# Design review: an antibody Fv against THEM4

The target is acyl-coenzyme A thioesterase THEM4 from an Omnitrophica bacterium.

Target sequence: MKKLELKDDGFCFVCGKKNRFGLKIDFTLEKPDKISCEFTPQKQHQGYANIVHGGIIGLILDEAMVQLLWKQGKLAVTADFQMRLREAAYTGEKLNFCARITKRKKRLIHTEATCCNMRGGIIAHAQAKCVLV

Starting Fv, numbered sequentially along each chain: VH: EVQLQQSGAELVKPGASVKLSCTASGFTIYDYFLHWVKQRPEQGLEWIGRIYSRYDIVKYDPKFQGKATITADTSSNTAYLQLSSLTSEDTAVYYCARESSLDYWGQGTTLTVSS VL: DIVLTQSQKFMSTSVGDRVSVTCKASQNVGKNLAWYQQKPGQSPKALIYSITRRSSGVPDRFTGSGSGTDFTLTISNVQSEDLAEYFCQQSYSYSSTFGGGTKLEIK

The predicted pose of the binder on its target:
Amino acid sequence: MKKLELKDDGFCFVCGKKNRFGLKIDFTLEKPDKISCEFTPQKQHQGYANIVHGGIIGLILDEAMVQLLWKQGKLAVTADFQMRLREAAYTGEKLNFCARITKRKKRLIHTEATCCNMRGGIIAHAQAKCVLV
Amino acid sequence: EVQLQQSGAELVKPGASVKLSCTASGFTIYDYFLHWVKQRPEQGLEWIGRIYSRYDIVKYDPKFQGKATITADTSSNTAYLQLSSLTSEDTAVYYCARESSLDYWGQGTTLTVSS
Amino acid sequence: DIVLTQSQKFMSTSVGDRVSVTCKASQNVGKNLAWYQQKPGQSPKALIYSITRRSSGVPDRFTGSGSGTDFTLTISNVQSEDLAEYFCQQSYSYSSTFGGGTKLEIK
């Protein structure tokens, strides 16, 4: 059976530079097992008026955890993703996202990620299980 | 009752190093950004840097790269600011702060660099 | 660096008056603009974040306004305890910067 082939064609909604509708986020590998990015949501990313859609936050948290593995040369897919939204995030405010590897067992990699506003308030926390392909 | 308690005033000679402390109560520094800010009368407030202890990520203003080292010890709930190769330009009040919903600045530590 | 300019270094007013402190950023900072109050001999205290949002315990006579590069802190019905220096701050860049401050004197 042929292996699942994962390729980056530049159209990822979160990090793809060719996706004109995407977020075009640059991720920085801070340490071998830790990654970060910053993003300022705009009006088009809202849910309720002036409040960032929780799904946008979730997309970036998920991508941060996958990008962490990608930048280590590991091809993986998200098998399980859980997020808790703690506070509202507002459009026009810069958000900080960090992710780390918490556990690895063969092809299963556990990760976590946190979204904060620039004042240090925790907006959301997520955990994921990623499977190497 | 969030509080940030900073270490006492320091009088040091040029060329020395100093390590200032900031101990939190009412919250864990593990889950928050902790910032350091320098204040001089003519220069106003200058952001030095921040630490996010959960991820052990530190960011500095370029002017303080090489001058300042920010660390934290989550077991003692204390952040530290180390300043090296001290000069008279380092004479200032230094604040630690947690900028989540405000009023969470330490009382400040006065550092005097004098021969 | 994003430079924040508070063009008035000193302002004088009377109890009951309305005063406006201005802050101009060298580039668009979005909503990443805050205001701080520092009374003589004290640490800074946050007043306003995200341009318009009052911090907990801040009286409603303190209001923030503006957008993009031009921001204003307005103090209505000034009280004697409002004697302080007022600073704006941007947090758009990871290297945050502060305005030079405006000292408010109360007659």
């Amino acid at each position: 059976m042929k292996k699942l082939e994962l390729k980056d064609d530049g159209f990822c909604f979160v990090c793809g530079k060719k996706n004109r509708f995407g977020l075009k986020i640059d991720f920085t590998l801070e340490k071998p097992d830790k990654i970060s990015c910053e993003f300022t949501p705009q009006k088009q990313h809202q849910g309720y008026a002036n409040i960032v859609h929780g799904g946008i936050i979730g997309l970036i948290l998920d991508e941060a955890m996958v990008q962490l593995l990608w930048k280590q040369g590991k091809l993986a897919v998200t098998a399980d993703f859980q997020m808790r939204l703690r506070e509202a995030a507002y459009t026009g405010e810069k958000l900080n996202f960090c992710a780390r590897i918490t556990k690895r067992k063969k092809r299963l990699i556990h990760t976590e990620a946190t979204c904060c506003n620039m004042r240090g308030g925790i907006i959301a926390h997520a955990q994921a299980k990623c499977v190497l392909v | 009752e969030v509080q940030l308690q900073q270490s006492g005033a320091e009088l040091v000679k040029p060329g020395a190093s100093v390590k200032l402390s900031c101990t939190a109560s009412g919250f864990t520094i593990y889950d928050y950004f902790l910032h350091w800010v320098k204040q001089r009368p003519e220069q106003g407030l200058e952001w030095i840097g921040r630490i996010y202890s959960r991820y052990d990520i530190v960011k500095y203003d370029p002017k303080f790269q090489g001058k300042a080292t920010i660390t934290a010890d989550t077991s003692s709930n204390t952040a530290y600011l180390q300043l090296s190769s001290l000069t008279s330009e380092d004479t200032a009040v230094y604040y630690c702060a947690r900028e989540s919903s405000l009023d969470y600045w330490g009382q400040g530590t006065t550092l005097t660099v004098s021969s | 660096d994003i430079v924040l300019t508070q063009s008035q270094k000193f302002m004088s007013t009377s109890v009951g008056d309305r005063v406006s402190v201005t802050c101009k950023a060298s580039q668009n900072v979005g909503k990443n603009l805050a205001w701080y109050q520092q009374k003589p001999g004290q640490s800074p205290k946050a007043l306003i974040y995200s341009i318009t949002r009052r911090s907990s315990g801040v009286p409603d006579r303190f209001t923030g306004s503006g957008s993009g590069t031009d921001f204003t802190l307005t103090i209505s019905n000034v009280q004697s305890e409002d004697l302080a220096e007022y600073f704006c701050q941007q947090s758009y860049s990871y290297s945050s910067t502060f305005g030079g401050g405006t000292k408010l004197e109360i007659k």

All structures and binding outcomes here are computed predictions, not measurements.

## Mutant 1

With proline in place of heavy-chain Arg50, glycine in place of heavy-chain Tyr52, arginine in place of heavy-chain Lys59 and arginine in place of light-chain Ser91, the modelled interface deteriorates sharply. The starting design remains the reference.

In the reference, Arg50 and Lys59 form salt bridges with target Glu38 and Glu30, Tyr52 rests against target Cys98 and Cys116, and Ser91 only grazes the target. The mutant has no reliable pose. Losing a charge pair and an aromatic ring from CDR-H2 is a plausible cause.

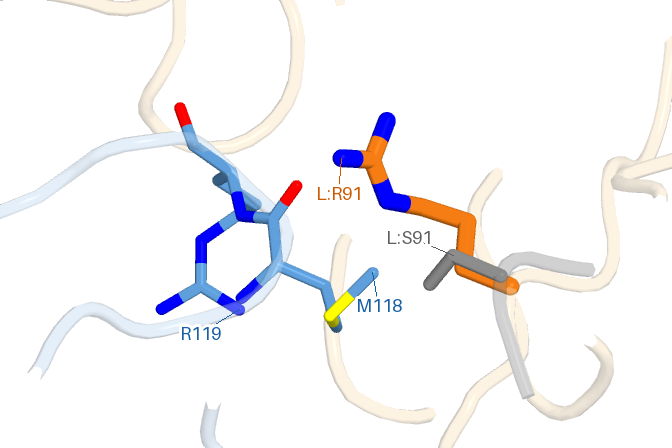
Arginine (orange) in place of light-chain Ser91 (gray), overlaid on the reference pose near target Met118 and Arg119 (blue). Dashes in these pictures mark polar contacts in a single prediction; the description keeps to bonds found in a majority of the models.

## Mutant 2

Serine in place of heavy-chain Arg54 and isoleucine in place of light-chain Asn32 make the modelled interface deteriorate badly.

Arg54 pairs with target Glu112, despite lying near the positive target Arg100, and Asn32 hydrogen-bonds to the backbone of target Gly92 and Lys94. Serine cannot form that salt bridge, nor isoleucine those bonds, which may be why no dependable pose emerges.

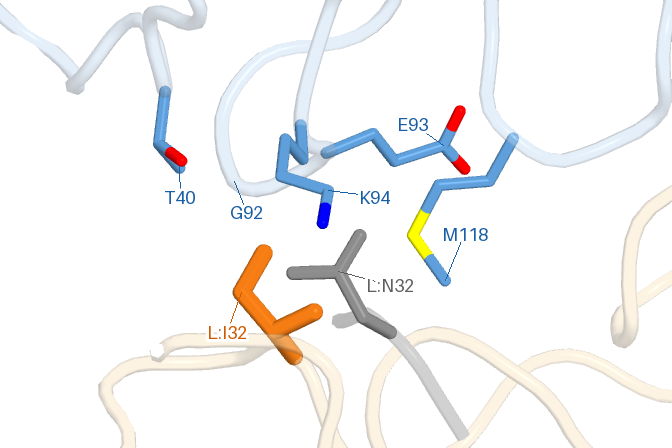
Isoleucine in place of light-chain Asn32, with target Gly92, Glu93 and Lys94.

## Mutant 3

This mutant has histidine in place of heavy-chain Arg50 and lysine in place of light-chain Ser50. The modelled interface deteriorates severely.

Histidine, shorter and mostly neutral, is a poorer partner for target Glu38. Ser50 hydrogen-bonds to target Glu93 and Arg119, and lysine would bring bulk and positive charge beside that arginine. Either could hurt, but the pose is too uncertain to tell.

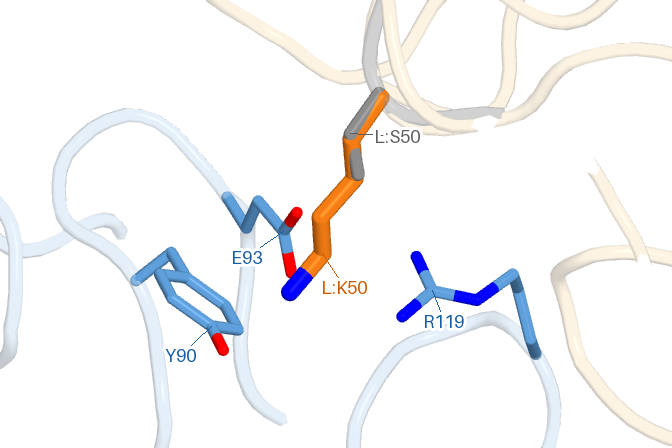
Lysine in place of light-chain Ser50, overlaid on the reference pose with target Tyr90, Glu93 and Arg119.

## Mutant 4

The heavy-chain edits are phenylalanine in place of Tyr55 and glutamate in place of Asp56; the light-chain edits are asparagine in place of Lys31 and leucine in place of Ser95. Together they make the modelled interface deteriorate greatly.

Tyr55 lies against target Cys98, Ala99, Arg100 and Thr114, while Asp56 pairs with target Lys31. Light-chain Lys31 bonds to the backbone of target Thr91 and Gly92, and Ser95 has no lasting contact. The mutant cannot be placed reliably, so no single edit can be blamed.

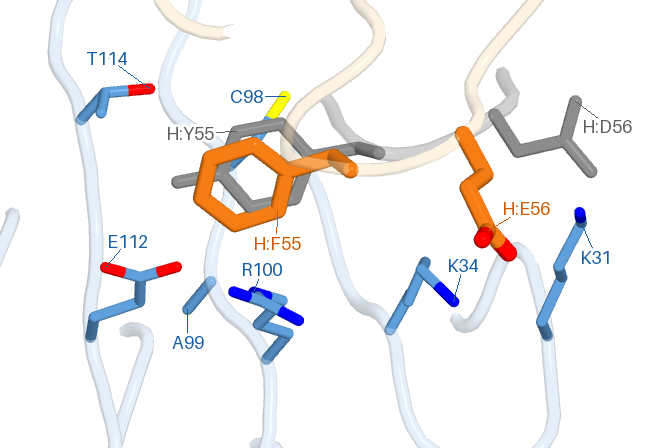
Phenylalanine and glutamate in place of heavy-chain Tyr55 and Asp56, with target Lys31, Cys98, Arg100 and Thr114.

## Mutant 5

Tyrosine in place of heavy-chain Arg50, arginine in place of heavy-chain Tyr52 and histidine in place of heavy-chain Arg54 accompany glycine in place of light-chain Ser50. The modelled interface deteriorates steeply.

The original side chains supply salt bridges to target Glu38 and Glu112, cover for target Cys98 and Cys116, and hydrogen bonds to target Glu93 and Arg119. Disturbing all of these probably explains the lack of a credible pose.

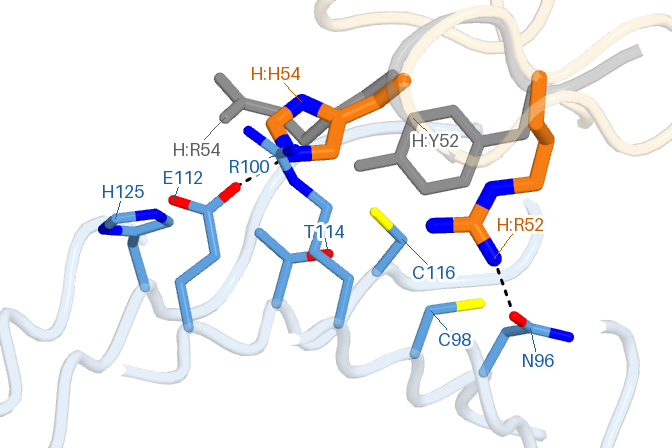
Histidine and arginine in place of heavy-chain Arg54 and Tyr52, with target Cys98, Arg100, Glu112 and Cys116.

## Mutant 6

With leucine in place of heavy-chain Ile57 and aspartate in place of light-chain Ser50, the modelled interface deteriorates heavily.

Ile57 leans on target Glu30, and leucine branches differently. Aspartate puts a negative charge where serine bonds to target Glu93. Repulsion is a reasonable guess, though there is no trustworthy pose to check it against.

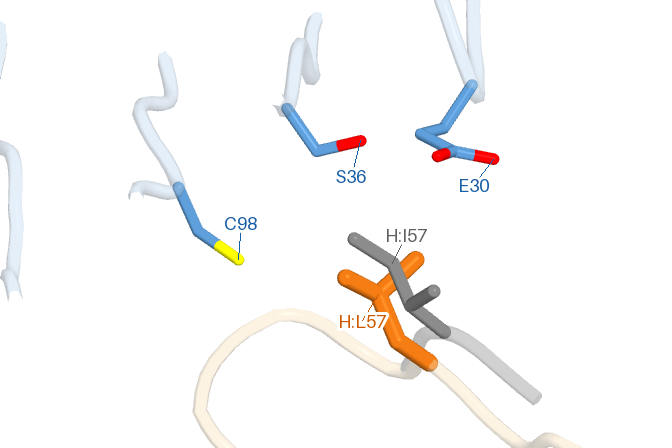
Leucine in place of heavy-chain Ile57, with target Glu30, Ser36 and Cys98.

## Mutant 7

With phenylalanine in place of heavy-chain Tyr55 and tyrosine in place of light-chain Asn32, the modelled interface improves. This mutant becomes the reference.

The pose shifts. Phe55 lacks tyrosine's hydrogen bonds to target Cys98 and Thr114, but still lies against both and Arg100, and now reaches target Glu112, Ala113 and His125. Its backbone bonds to target Lys34. Light-chain Tyr32 trades asparagine's bonds to the target backbone for a hydrogen bond to target Glu93 and ring contact with Glu93 and Arg119.

Heavy-chain Asp31, Phe33 and Arg50 gain contacts with target Arg86, Ile122 and the Met118 backbone, respectively. Heavy-chain Tyr52, Asp56 and Ile57 lose their packing against target Cys98, Lys31 and Glu30. Broader aromatic contact may outweigh these losses, but neither edit is tested alone.

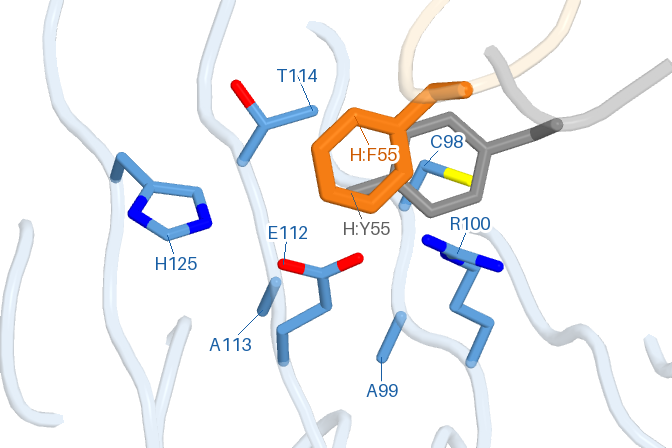
Phenylalanine in place of heavy-chain Tyr55, with target Cys98, Arg100, Glu112, Thr114 and His125.

## Mutant 8

Lysine in place of heavy-chain Ser101 comes with glycine in place of light-chain Tyr92. The modelled interface improves, and both edits enter the reference.

Position 101 has no lasting target contact before or after, and position 92 only brushes target Met118 either way. A salt bridge appears between heavy-chain Glu99 and target Arg86, so the benefit may be indirect.

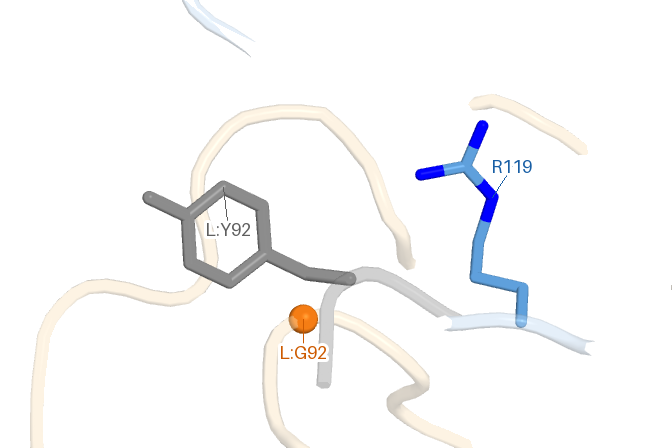
Glycine in place of light-chain Tyr92, with target Arg119.

## Mutant 9

Glutamate in place of heavy-chain Tyr32 and tyrosine in place of light-chain Ser96 make the modelled interface deteriorate sharply.

In the reference, heavy-chain Tyr32 only skims target Arg86 and Ile122, and Ser96 makes no persistent contact. The mutant yields no reliable pose, and these sparse contacts do not explain why.

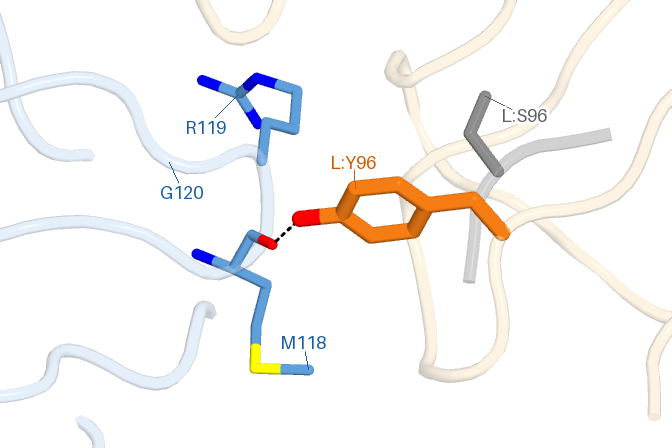
Tyrosine in place of light-chain Ser96, with target Met118, Arg119 and Gly120.

## Mutant 10

Both edits are heavy-chain: aspartate in place of Tyr32 and leucine in place of Phe33. The modelled interface deteriorates badly.

Tyr32 is peripheral, but Phe33 covers target Cys116, Gly120 and Ile122. A flat ring probably fits this largely nonpolar patch better than branched leucine, although the pose is unresolved and aspartate may contribute.

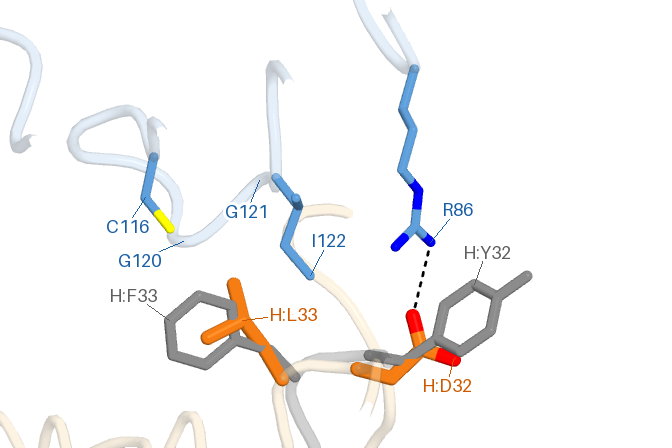
Leucine and aspartate in place of heavy-chain Phe33 and Tyr32, with target Arg86, Cys116, Gly120 and Ile122.

## Mutant 11

The heavy-chain edits are glutamate in place of Tyr32 and isoleucine in place of Val58; the light-chain edits are lysine in place of Ser95 and tyrosine in place of Ser96. The modelled interface improves, and all four are carried forward.

Glu32 turns a glancing contact into a salt bridge with target Arg86, which heavy-chain Glu99 gives up. Tyr96 reaches far enough to hydrogen-bond to the backbone of target Arg119, while heavy-chain Ser100 and light-chain Ser91 lose their packing against that arginine.

Only Ile58 and Lys95 separate this design from mutant 9, so one or both make the difference. Neither position steadily contacts the target before or after; they may act through loop shape or charge balance.

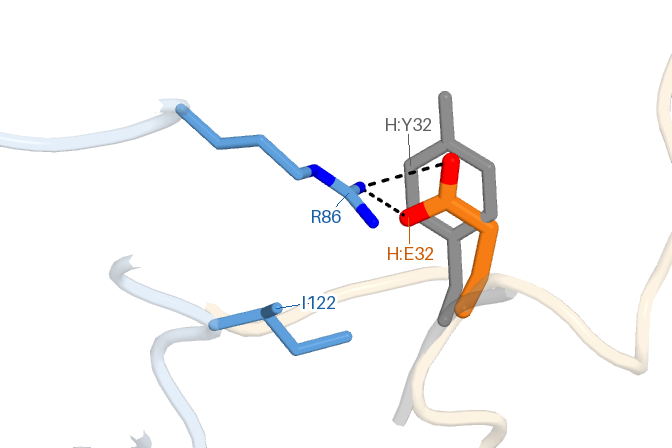
Glutamate in place of heavy-chain Tyr32, with target Arg86 and Ile122.

## Mutant 12

Histidine in place of heavy-chain Arg50, leucine in place of heavy-chain Phe55 and tyrosine in place of heavy-chain Asp56 join serine in place of light-chain Tyr32. The modelled interface deteriorates severely.

Asp56 is marginal in the reference, but Arg50 bonds to the backbone of target Met118, Phe55 spans the target's strands, and Tyr32 holds target Glu93 and Arg119. Shrinking those three side chains likely accounts for the absence of a convincing pose.

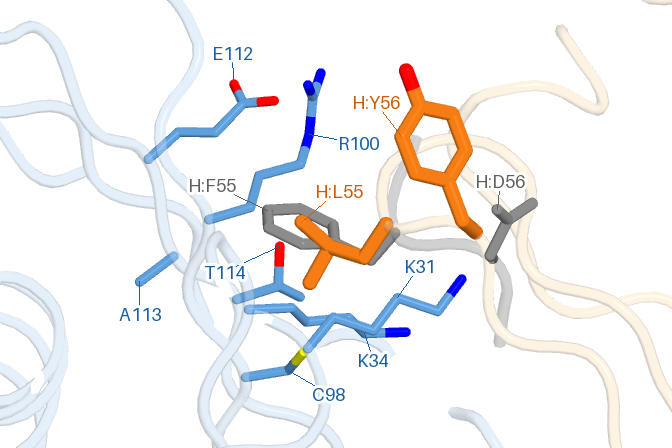
Leucine and tyrosine in place of heavy-chain Phe55 and Asp56, with target Lys31, Lys34, Cys98 and Thr114.

## Mutant 13

With serine in place of heavy-chain Arg50 and threonine in place of light-chain Ser91, the modelled interface deteriorates greatly.

Serine loses arginine's hydrogen bond to the target Met118 backbone and its contact with target Gly120, whereas position 91 still just grazes target Arg119. A new salt bridge from heavy-chain Asp56 to target Lys31 and new contacts between light-chain Tyr94 and target Met118 do not compensate. Losing arginine's reach is the likelier cause.

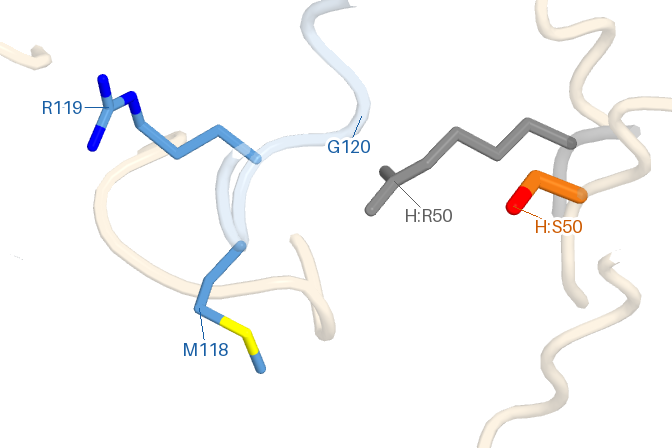
Serine in place of heavy-chain Arg50, with target Met118, Arg119 and Gly120.

## Mutant 14

Serine in place of heavy-chain Tyr30 is paired with serine in place of heavy-chain Glu99. The modelled interface improves, making this the reference.

Neither serine keeps a target contact. Tyr30's hydrogen bond to target Arg100 disappears, as does light-chain Tyr32's bond to target Glu93. However, Glu99 sits near target Glu87 in the previous reference, and relieving that repulsion may outweigh the lost bonds. The two edits are not tested separately.

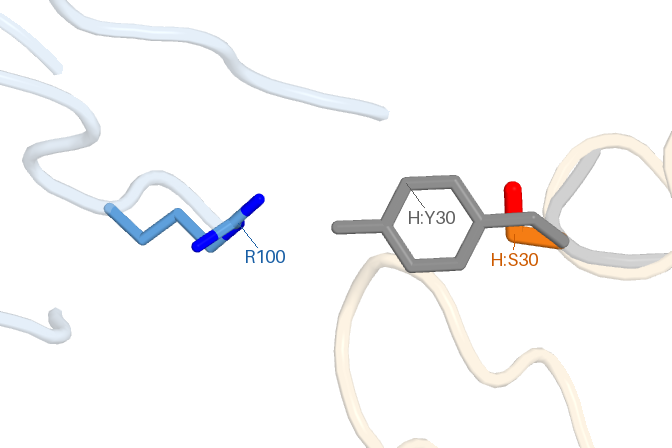
Serine in place of heavy-chain Tyr30, with target Arg100.

## Mutant 15

Leucine in place of heavy-chain Arg50 and glutamine in place of light-chain Tyr32 make the modelled interface deteriorate steeply, so neither is kept.

Glutamine preserves tyrosine's hydrogen bond and packing with target Arg119. Leucine loses the contacts with target Met118 and Gly120, and heavy-chain Tyr52 loses its bond to target Thr114. As in mutant 13, the evidence points toward Arg50 without isolating it.

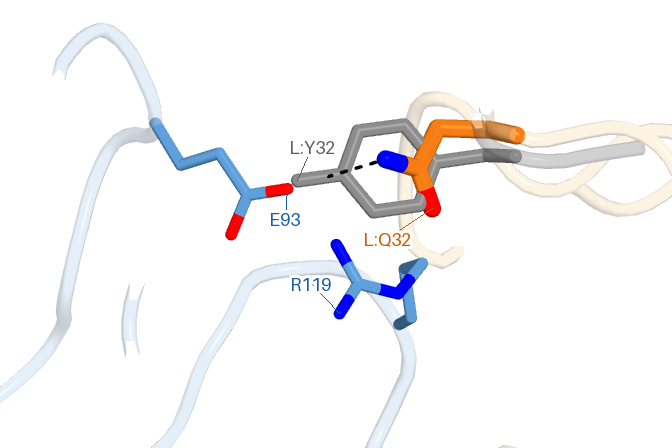
Glutamine in place of light-chain Tyr32, with the reference overlaid on the mutant's pose near target Glu93 and Arg119.

## What the predictions favor

Mutant 14 is the best design, combining the edits of mutants 7, 8, 11 and 14. Its interface is confidently modelled and greatly improved over the start.

Final Fv: VH: EVQLQQSGAELVKPGASVKLSCTASGFTISDEFLHWVKQRPEQGLEWIGRIYSRFDIIKYDPKFQGKATITADTSSNTAYLQLSSLTSEDTAVYYCARSSKLDYWGQGTTLTVSS VL: DIVLTQSQKFMSTSVGDRVSVTCKASQNVGKYLAWYQQKPGQSPKALIYSITRRSSGVPDRFTGSGSGTDFTLTISNVQSEDLAEYFCQQSGSYKYTFGGGTKLEIK

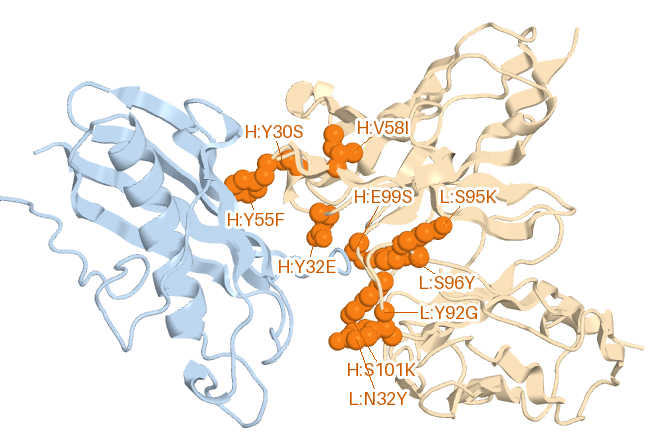
The final complex, with the target pale blue, the Fv pale orange and side chains that differ from the start as orange spheres.

The predictions favor aromatic rings at heavy-chain positions 33, 52 and 55, covering target Cys98, Thr114, Cys116, Ile122 and His125. For the target loop from Met118 to Gly120, they favor long hydrogen-bonding side chains: heavy-chain Arg50 and light-chain Tyr32 and Tyr96. Around these, heavy-chain Glu32 and Arg54 pair with target Arg86 and Glu112, and light-chain Lys31 bonds to target Tyr90. Glu32 and Tyr96 are favored only alongside heavy-chain Ile58 and light-chain Lys95, so the four are best kept together.

The predictions argue most consistently against replacing heavy-chain Arg50. They also disfavor removing the central rings, replacing heavy-chain Arg54 or light-chain Ser50, and leaving an unpaired acid near target Glu87. Because every mutant combines edits, each of these preferences is an inference.